The starting design is an 83-residue helical minibinder with no reliably modelled position on its target, a calcineurin-like phosphoesterase from the Terrabacteria group. All structures here are computed, and every statement about binding is a prediction drawn from a modelled interface, not a measurement.

Target sequence: MSKVWFISDTHFFHTNIIKYCDRPFKDVEEMNETIIKNWNKTIKKEDKVFFLGDLFLGKQEVGKELVRRLNGNKVLIMGNHDKYSITYYLSLGFKEVYRYPILYKKFFLLSHEPIKFANGTPFLNIHGHIHNNGYRNDMEINENNYFNVSVENINYTPIDFMEIKKIRGFD

Starting design: SEEEREIKAAFQLLFRVVPLERAYMEGVISREVLEERLDVTAEKLAELSEENRENVLEDLKERVQEEVFEYVERKVKEGLKKQ

Predicted structure:
């Protein structure tokens, strides 16, 4: 049975992200290789992975070699720094590419940025973008309806959808 | 700490510019609105330590159109001369 995984905001090749987000790597090479190793130890070729944006820094050529190294049937929800075309990301090997949030299995809102919605609704917003920062105060959110999969919050390793559901009390 | 707060502020400034450029290129905001927002960003960048400011400028050069980067860089330099 294939599994479904989530990860976001890898920022591959982005040297300064290490300082910005206090990532535990000595340099960008160690960061890239560690995240790729964690990805491939976790995600099998037949598995599905939702990548919730902000993939890498660099020219288009960099992305092709990078994505070829990553296991799984990959779906991209584009983030702030994913600046190329949908056609480009599809050419890298993403099976699906979205410029906008999507609703997965009726109750799971997948987005790059956290999205405010009415408290008490049955949705879980799985998102990235905010890294190791808190939600904005003016959002007044119930954290039980949110799950942050920016790499800083998931030990730089894709997280199982079943584990996310267990943590937040979803079946 | 004060250093950690400045690093987070620097990162937030970087994240603001890319969506503004996209909105401008897509015709959602005018050039005047873009420049107004970039002027605020440049002012805040000028207030950062040299190290954090240069890191953000380095990242901006890689992420935005050359013309937008040059605009921000010029405005930062103008702000630094006023200090």
């Amino acid at each position: 049975m294939s599994k479904v995984w989530f990860i976001s905001d890898t920022h591959f090749f982005h040297t300064n992200i290490i300082k910005y987000c206090d990532r535990p790597f000595k340099d960008v090479e160690e960061m890239n290789e560690t995240i790729i190793k964690n990805w491939n130890k976790t995600i099998k070729k037949e598995d599905k992975v939702f990548f919730l944006g902000d993939l890498f820094l660099g020219k288009q050529e960099v992305g092709k070699e990078l994505v070829r190294r990553l296991n799984g049937n990959k779906v991209l929800i584009m983030g702030n720094h994913d600046k190329y075309s949908i056609t480009y990301y599809l050419s890298l090997g993403f099976k699906e590419v979205y410029r906008y949030p999507i609703l997965y299995k009726k109750f799971f809102l997948l987005s790059h940025e956290p999205i405010k919605f009415a408290n008490g609704t049955p949705f879980l917003n799985i998102h990235g973008h905010i890294h190791n920062n808190g939600y904005r105060n003016d959002m007044e959110i119930n954290e039980n309806n949110y799950f942050n999969v920016s790499v800083e919050n998931i030990n730089y390793t894709p997280i199982d959808f079943m584990e996310i559901k267990k943590i937040r009390g979803f079946d | 700490s004060e250093e950690e707060r400045e690093i987070k502020a620097a990162f937030q400034l970087l994240f603001r510019v890319v969506p503004l450029e996209r909105a401008y290129m897509e015709g959602v905001i005018s050039r005047e609105v873009l420049e107004e927002r970039l002027d605020v960003t440049a002012e805040k960048l000028a207030e950062l330590s040299e190290e954090n400011r240069e890191n953000v400028l380095e990242d901006l050069k890689e992420r935005v159109q050359e013309e937008v980067f040059e605009y921000v860089e010029r405005k930062v330099k103008e702000g630094l001369k006023k200090q």

Each variant is built on the best design so far. The first swap, E4R, reverses a charge in the binder's first helix, where the uncertain starting pose leaves the glutamate's contacts unknown. It seems from the prediction that this variant binds more strongly than the starting design. R4 hydrogen bonds to the backbone of target K19 and Y20, probably because arginine can donate to carbonyl oxygens as glutamate cannot. The swap is kept.

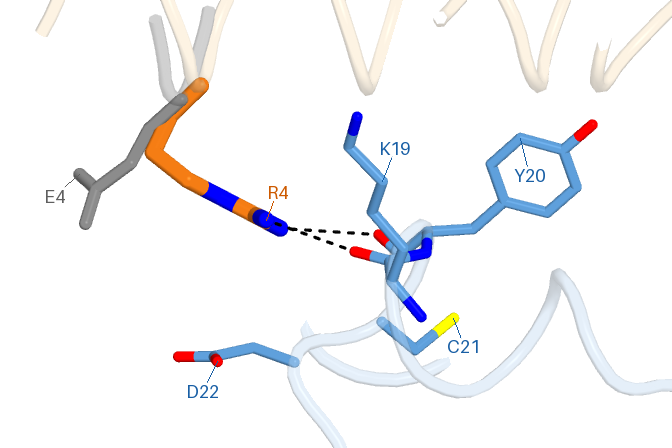
E4R beside target K19, Y20 and D22, with the old side chain gray, the new one orange and target residues blue. The close-ups each come from a single predicted structure, whose polar contacts are dashed; the text follows the consensus of the predictions, so the two can differ.

In the third helix, R63L replaces an arginine that lies against target L57 and H81 and hydrogen bonds to the histidine. What this swap does to predicted binding is improve it greatly, and it is carried forward. Leucine gives up the hydrogen bond but touches the same residues, which suggests that this patch prefers a compact nonpolar group to a charge that is costly to bury.

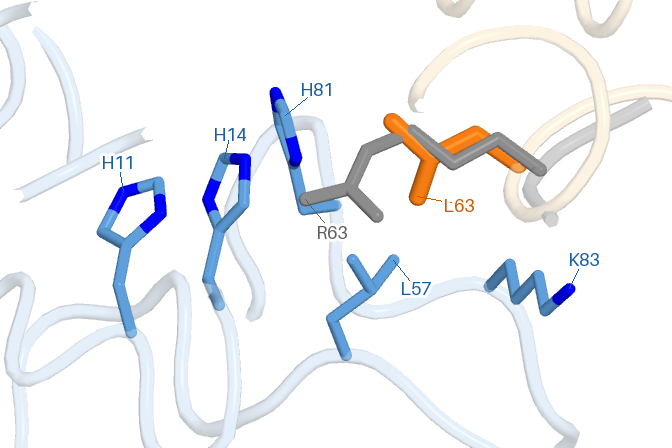
R63L with target L57, H81 and K83.

F11L removes a first-helix aromatic ring that nestles among target I17, Y20, C21 and H131. There is reason to expect that it weakens binding, so F11 stays. Of those partners leucine reaches only Y20. New contacts elsewhere, from binder F15 to target H11 and from binder N55 and V56 to target Y20, apparently cannot make up for a poorly filled site.

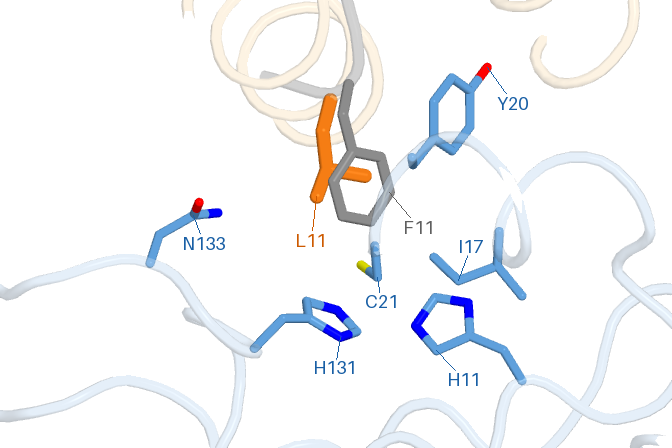
F11L among target I17, Y20, C21 and H131.

N55D puts a charge on a third-helix residue that rests on target N16 and shares a backbone hydrogen bond with it. The variant seems, as modelled, to bind about as strongly as the best design so far, and is not adopted. Aspartate keeps those contacts and adds a salt bridge to target K19, which may be too exposed to water to contribute much.

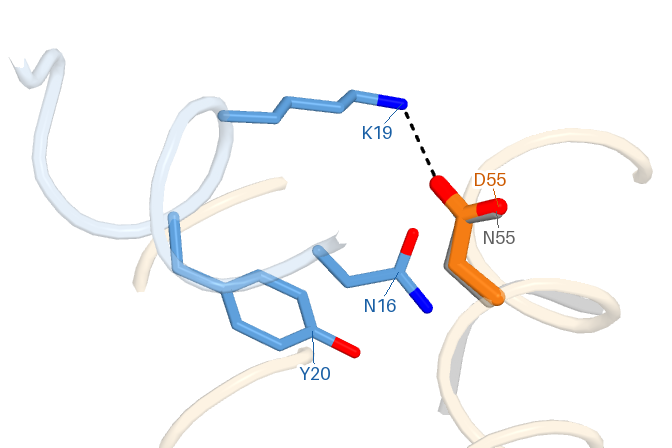
N55D near target N16, K19 and Y20.

F15N shrinks a first-helix side chain that presses against target N80, H81, H129 and H131. Its computed effect is to improve binding, and it joins the design. Asparagine hydrogen bonds to target N80 and H81, while binder P19 comes into contact with N80. These polar loops appear better served by hydrogen-bonding partners than by a large nonpolar ring.

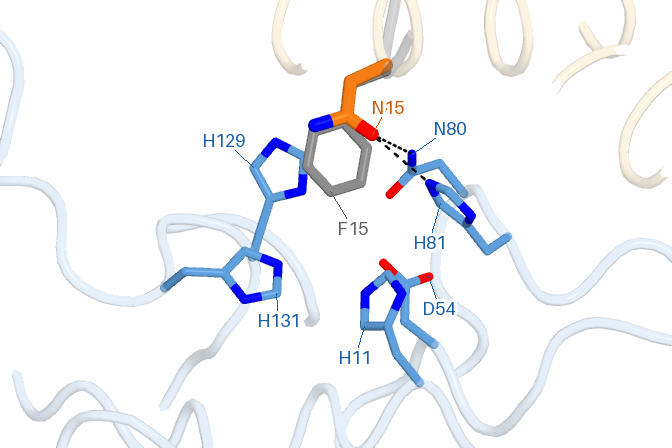
F15N facing target N80, H81, H129 and H131.

I7W enlarges a first-helix residue that sits against target K19 and Y20. Weaker binding is to be expected, and isoleucine is retained. Tryptophan keeps those neighbours and extends to target D22, and binder F11 gains a contact with target H11. Binder R4, however, exchanges its hydrogen bonds to the target backbone for a salt bridge with D22, so the added bulk may disturb the fit nearby.

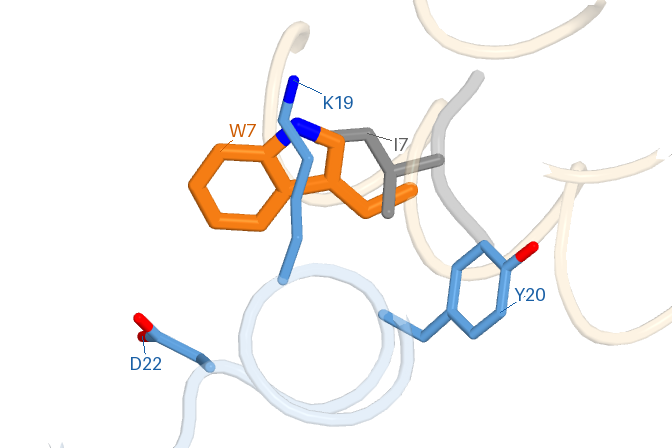
I7W alongside target K19, Y20 and D22.

D59S shortens and neutralizes a third-helix aspartate that hydrogen bonds to target H14, N16 and Y20 and fits closely against H14 and N16. It appears from the prediction that this variant binds far less strongly, and D59 remains. The variant has no dependable pose, so serine's contacts cannot be described. It probably lacks the reach and charge to sustain the aspartate's network.

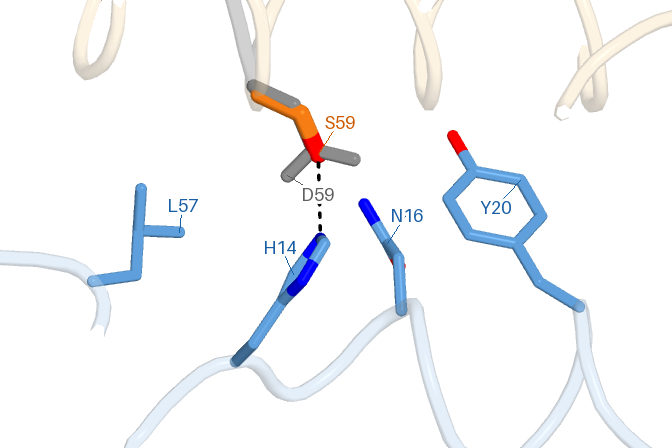
D59S with target H14, N16 and Y20.

Q12E acidifies a first-helix position that makes no lasting contact with the target. What it does to modelled binding is essentially nothing, and glutamine is left in place. Glutamate finds no steady partner either, as is consistent with a position outside the interface.

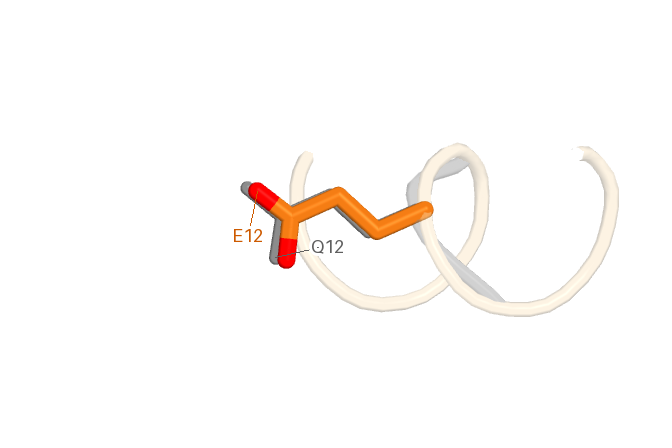
Q12E, with no target residue near enough to be drawn.

L63P puts proline in place of the leucine that meets target L57 and H81. There is reason to expect weaker binding, so leucine is kept. Proline touches target L57 and K83, with a backbone hydrogen bond to K83, but leaves H81. Binder E62 loses target L57, while binder R22 bonds to the backbone of target D82 and binder E26 pairs with target R99. Proline may distort the third helix and shift how the binder sits.

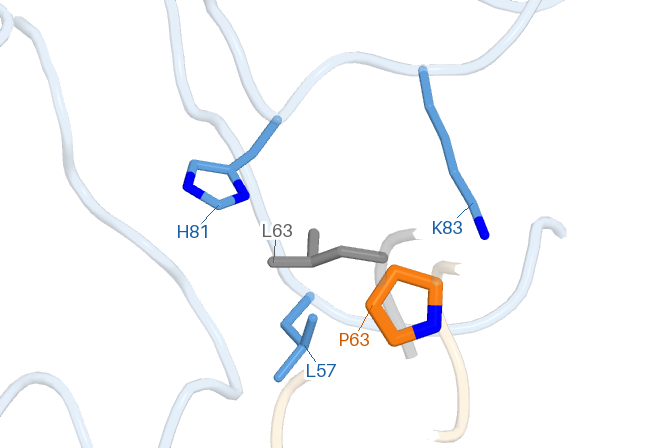
L63P against target L57, H81 and K83.

D59H offers an imidazole ring where aspartate hydrogen bonds to target H14, N16 and Y20. This variant seems, by computation, to bind much more weakly than the best design so far, and is set aside. Like the serine variant, it cannot be placed reliably. Since neither a smaller nor a larger polar residue substitutes, the site probably needs the shape and charge of the carboxylate.

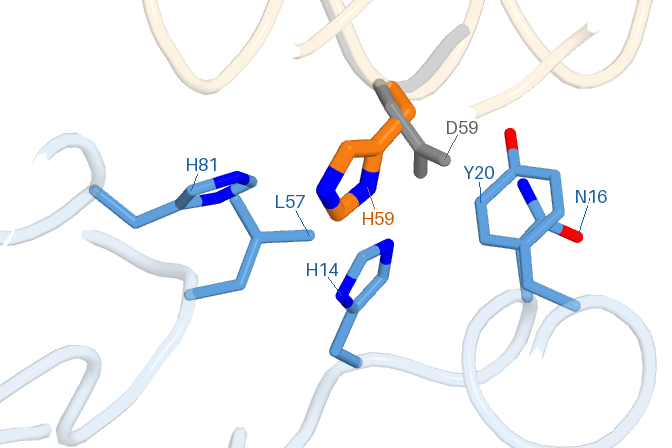
D59H laid onto the earlier design's pose, near target H14, N16 and Y20.

R22F replaces a first-helix arginine that lies close to the like charge of target R99. Its predicted effect is to reduce binding, and R22 stays. Phenylalanine only grazes R99, and target N80 loses both its hydrogen bond with binder N15 and its contact with binder P19. Those losses may outweigh any relief from repulsion.

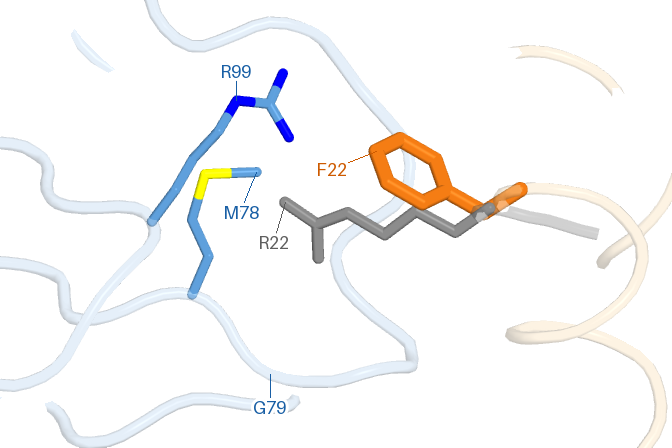
R22F near target M78, G79 and R99.

The next variant combines E51W, D59S and L63W in the third helix. Beforehand, E51 forms a salt bridge with target K19, D59 bonds to target H14, N16 and Y20, and L63 leans on target L57 and H81. Binding is expected to be far weaker, and none of the swaps is kept. No trustworthy pose emerges. D59S alone has a similar effect and could account for the result, so the tryptophans cannot be judged separately.

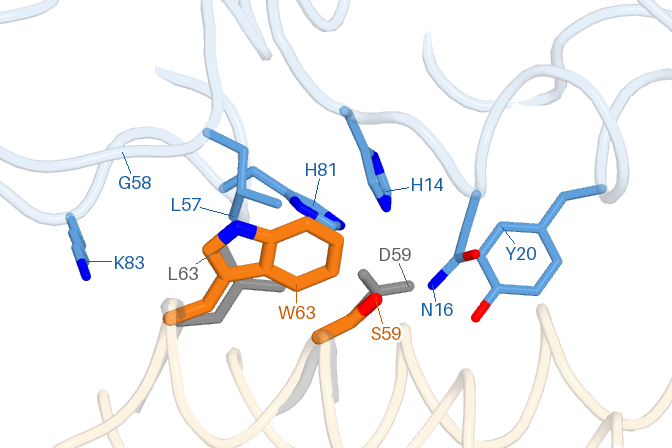
D59S and L63W laid onto the earlier design's pose, with target H14, N16, Y20, L57 and H81.

F11Y adds a hydroxyl to the ring lodged among target I17, Y20, C21 and H131. It seems that predicted binding is about as strong as before, so phenylalanine remains. Tyrosine preserves the packing and adds hydrogen bonds to target H11 and H131, which may only repay the cost of stripping water from the hydroxyl. Read alongside F11L, this points to the ring as the important feature.

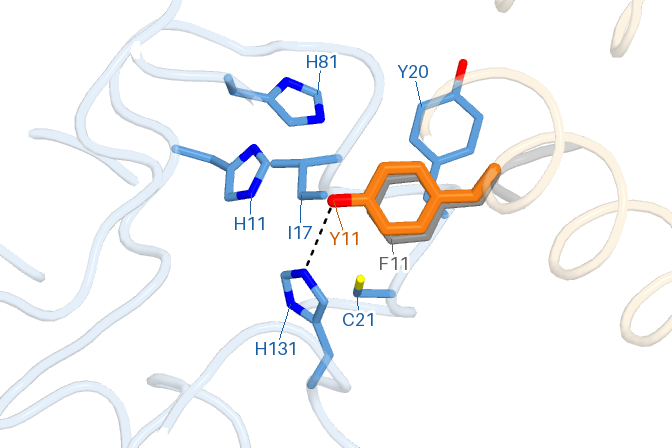
F11Y among target H11, I17, Y20, C21 and H131.

N15E, P19G and N55D are made together, at binder positions that respectively hydrogen bond to target N80 and H81, touch N80, and engage N16. What the combination does to computed binding is improve it, and all three swaps are carried forward. E15 keeps the hydrogen bonds and settles against H81, despite the nearby negative charge of target D54. G19 has no steady partner, and D55 adds a salt bridge to target K19. Elsewhere, binder L14 leaves target H81, binder E58 loses its bond to target N16, and binder R22 is no longer close to target R99. A closer fit at position 15 or the removal of a helical proline might help, but this variant cannot assign the credit.

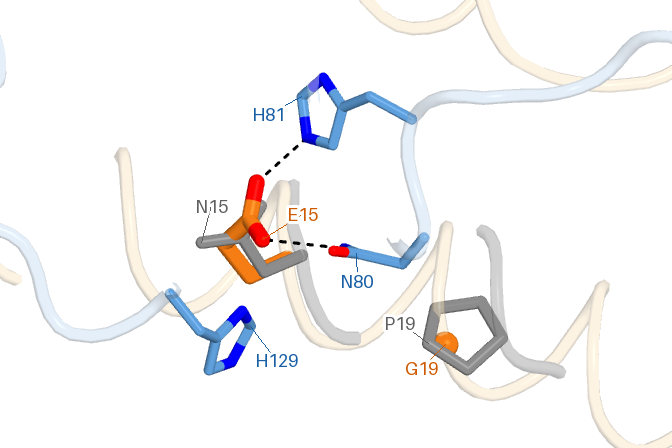
N15E and P19G with target N80, H81 and H129.

D55N restores the amide where aspartate contacts target N16 and pairs with target K19. There is reason to expect neither stronger nor weaker binding, so D55 stays. The salt bridge goes, the N16 contacts persist, and binder E58 regains its hydrogen bond to N16. Charge here again appears to matter little, which suggests that the preceding gain comes from position 15, position 19 or both.

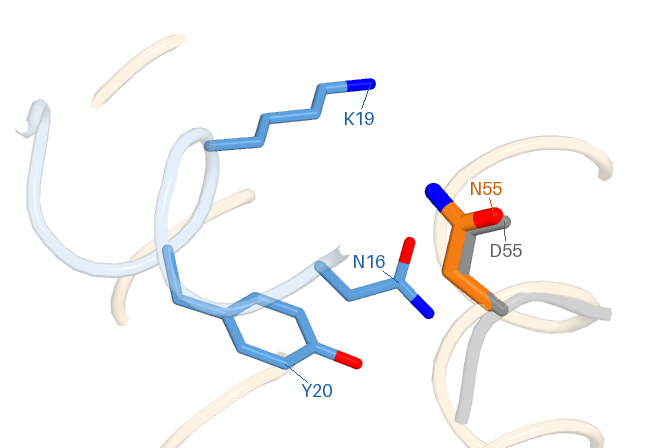
D55N near target N16, K19 and Y20.

G19D gives a side chain to a first-helix glycine that has no consistent contact with the target. The variant seems, in the model, to bind more strongly, and becomes the best design so far. Aspartate hydrogen bonds to target N80, although it also approaches the like charge of target E113. The new bond, perhaps helped by a helix less flexible without glycine, presumably outweighs that repulsion.

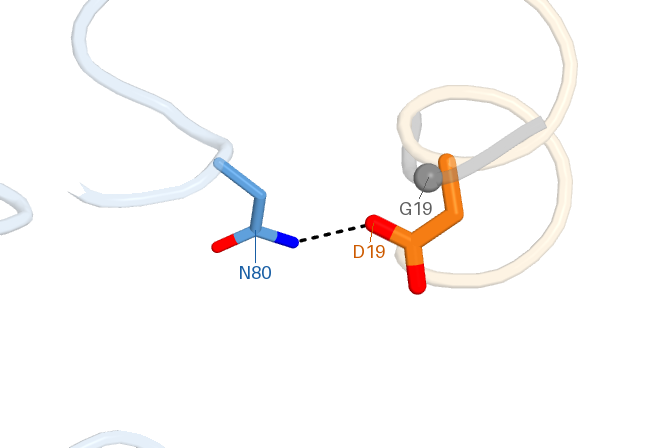
G19D beside target N80.

V56K puts a long, charged side chain in the third helix, where valine only brushes target Y20. What it does to predicted binding is reduce it sharply, and valine is retained. Lysine and binder D59 now both press on Y20, while binder N52 loses its hydrogen bond to target K19. These modest changes do not explain so large a drop, though confining a positive charge near K19 could be costly.

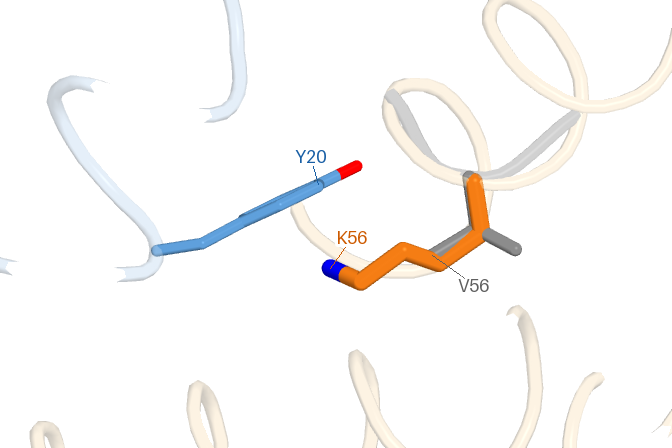
V56K beside target Y20.

The best design overall is the G19D variant, which differs from the start by E4R, F15E, P19D, N55D and R63L. It has a confidently modelled interface and is predicted to bind far more strongly than the starting design.

Final design: SEERREIKAAFQLLERVVDLERAYMEGVISREVLEERLDVTAEKLAELSEENREDVLEDLKELVQEEVFEYVERKVKEGLKKQ

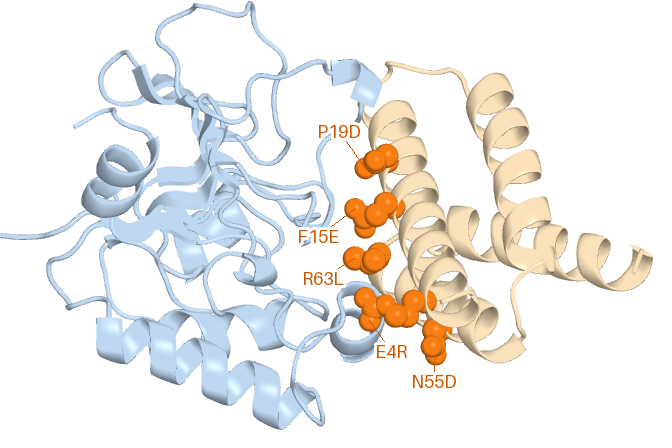
The final complex, with the target pale blue, the binder pale orange and the side chains that differ from the start as orange spheres.

The predictions favor a binder whose first and third helices span the target's N16 to C21 helix and the loops around L57, N80 and H81. At the centre they favor aspartate at binder position 59 for target H14, N16 and Y20, an aromatic ring at 11 for target I17, Y20, C21 and H131, and leucine at 63 for target L57 and H81. Toward target N80 and H81 they prefer hydrogen-bonding side chains at binder positions 15 and 19, and tolerate acids there. Arginine is preferred to phenylalanine at 22, where it finally bonds to the backbone of target G79, and to glutamate at 4, although its early backbone contacts are not evident in the final interface.

Binder position 55 accepts either amide or acid, as does position 12 away from the interface. The predictions disfavor replacing the aspartate at 59, losing the ring at 11, and placing proline or arginine at 63, tryptophan at 7 or lysine at 56. On this target, an added contact appears to matter less than a side chain whose size and polarity suit the patch it faces.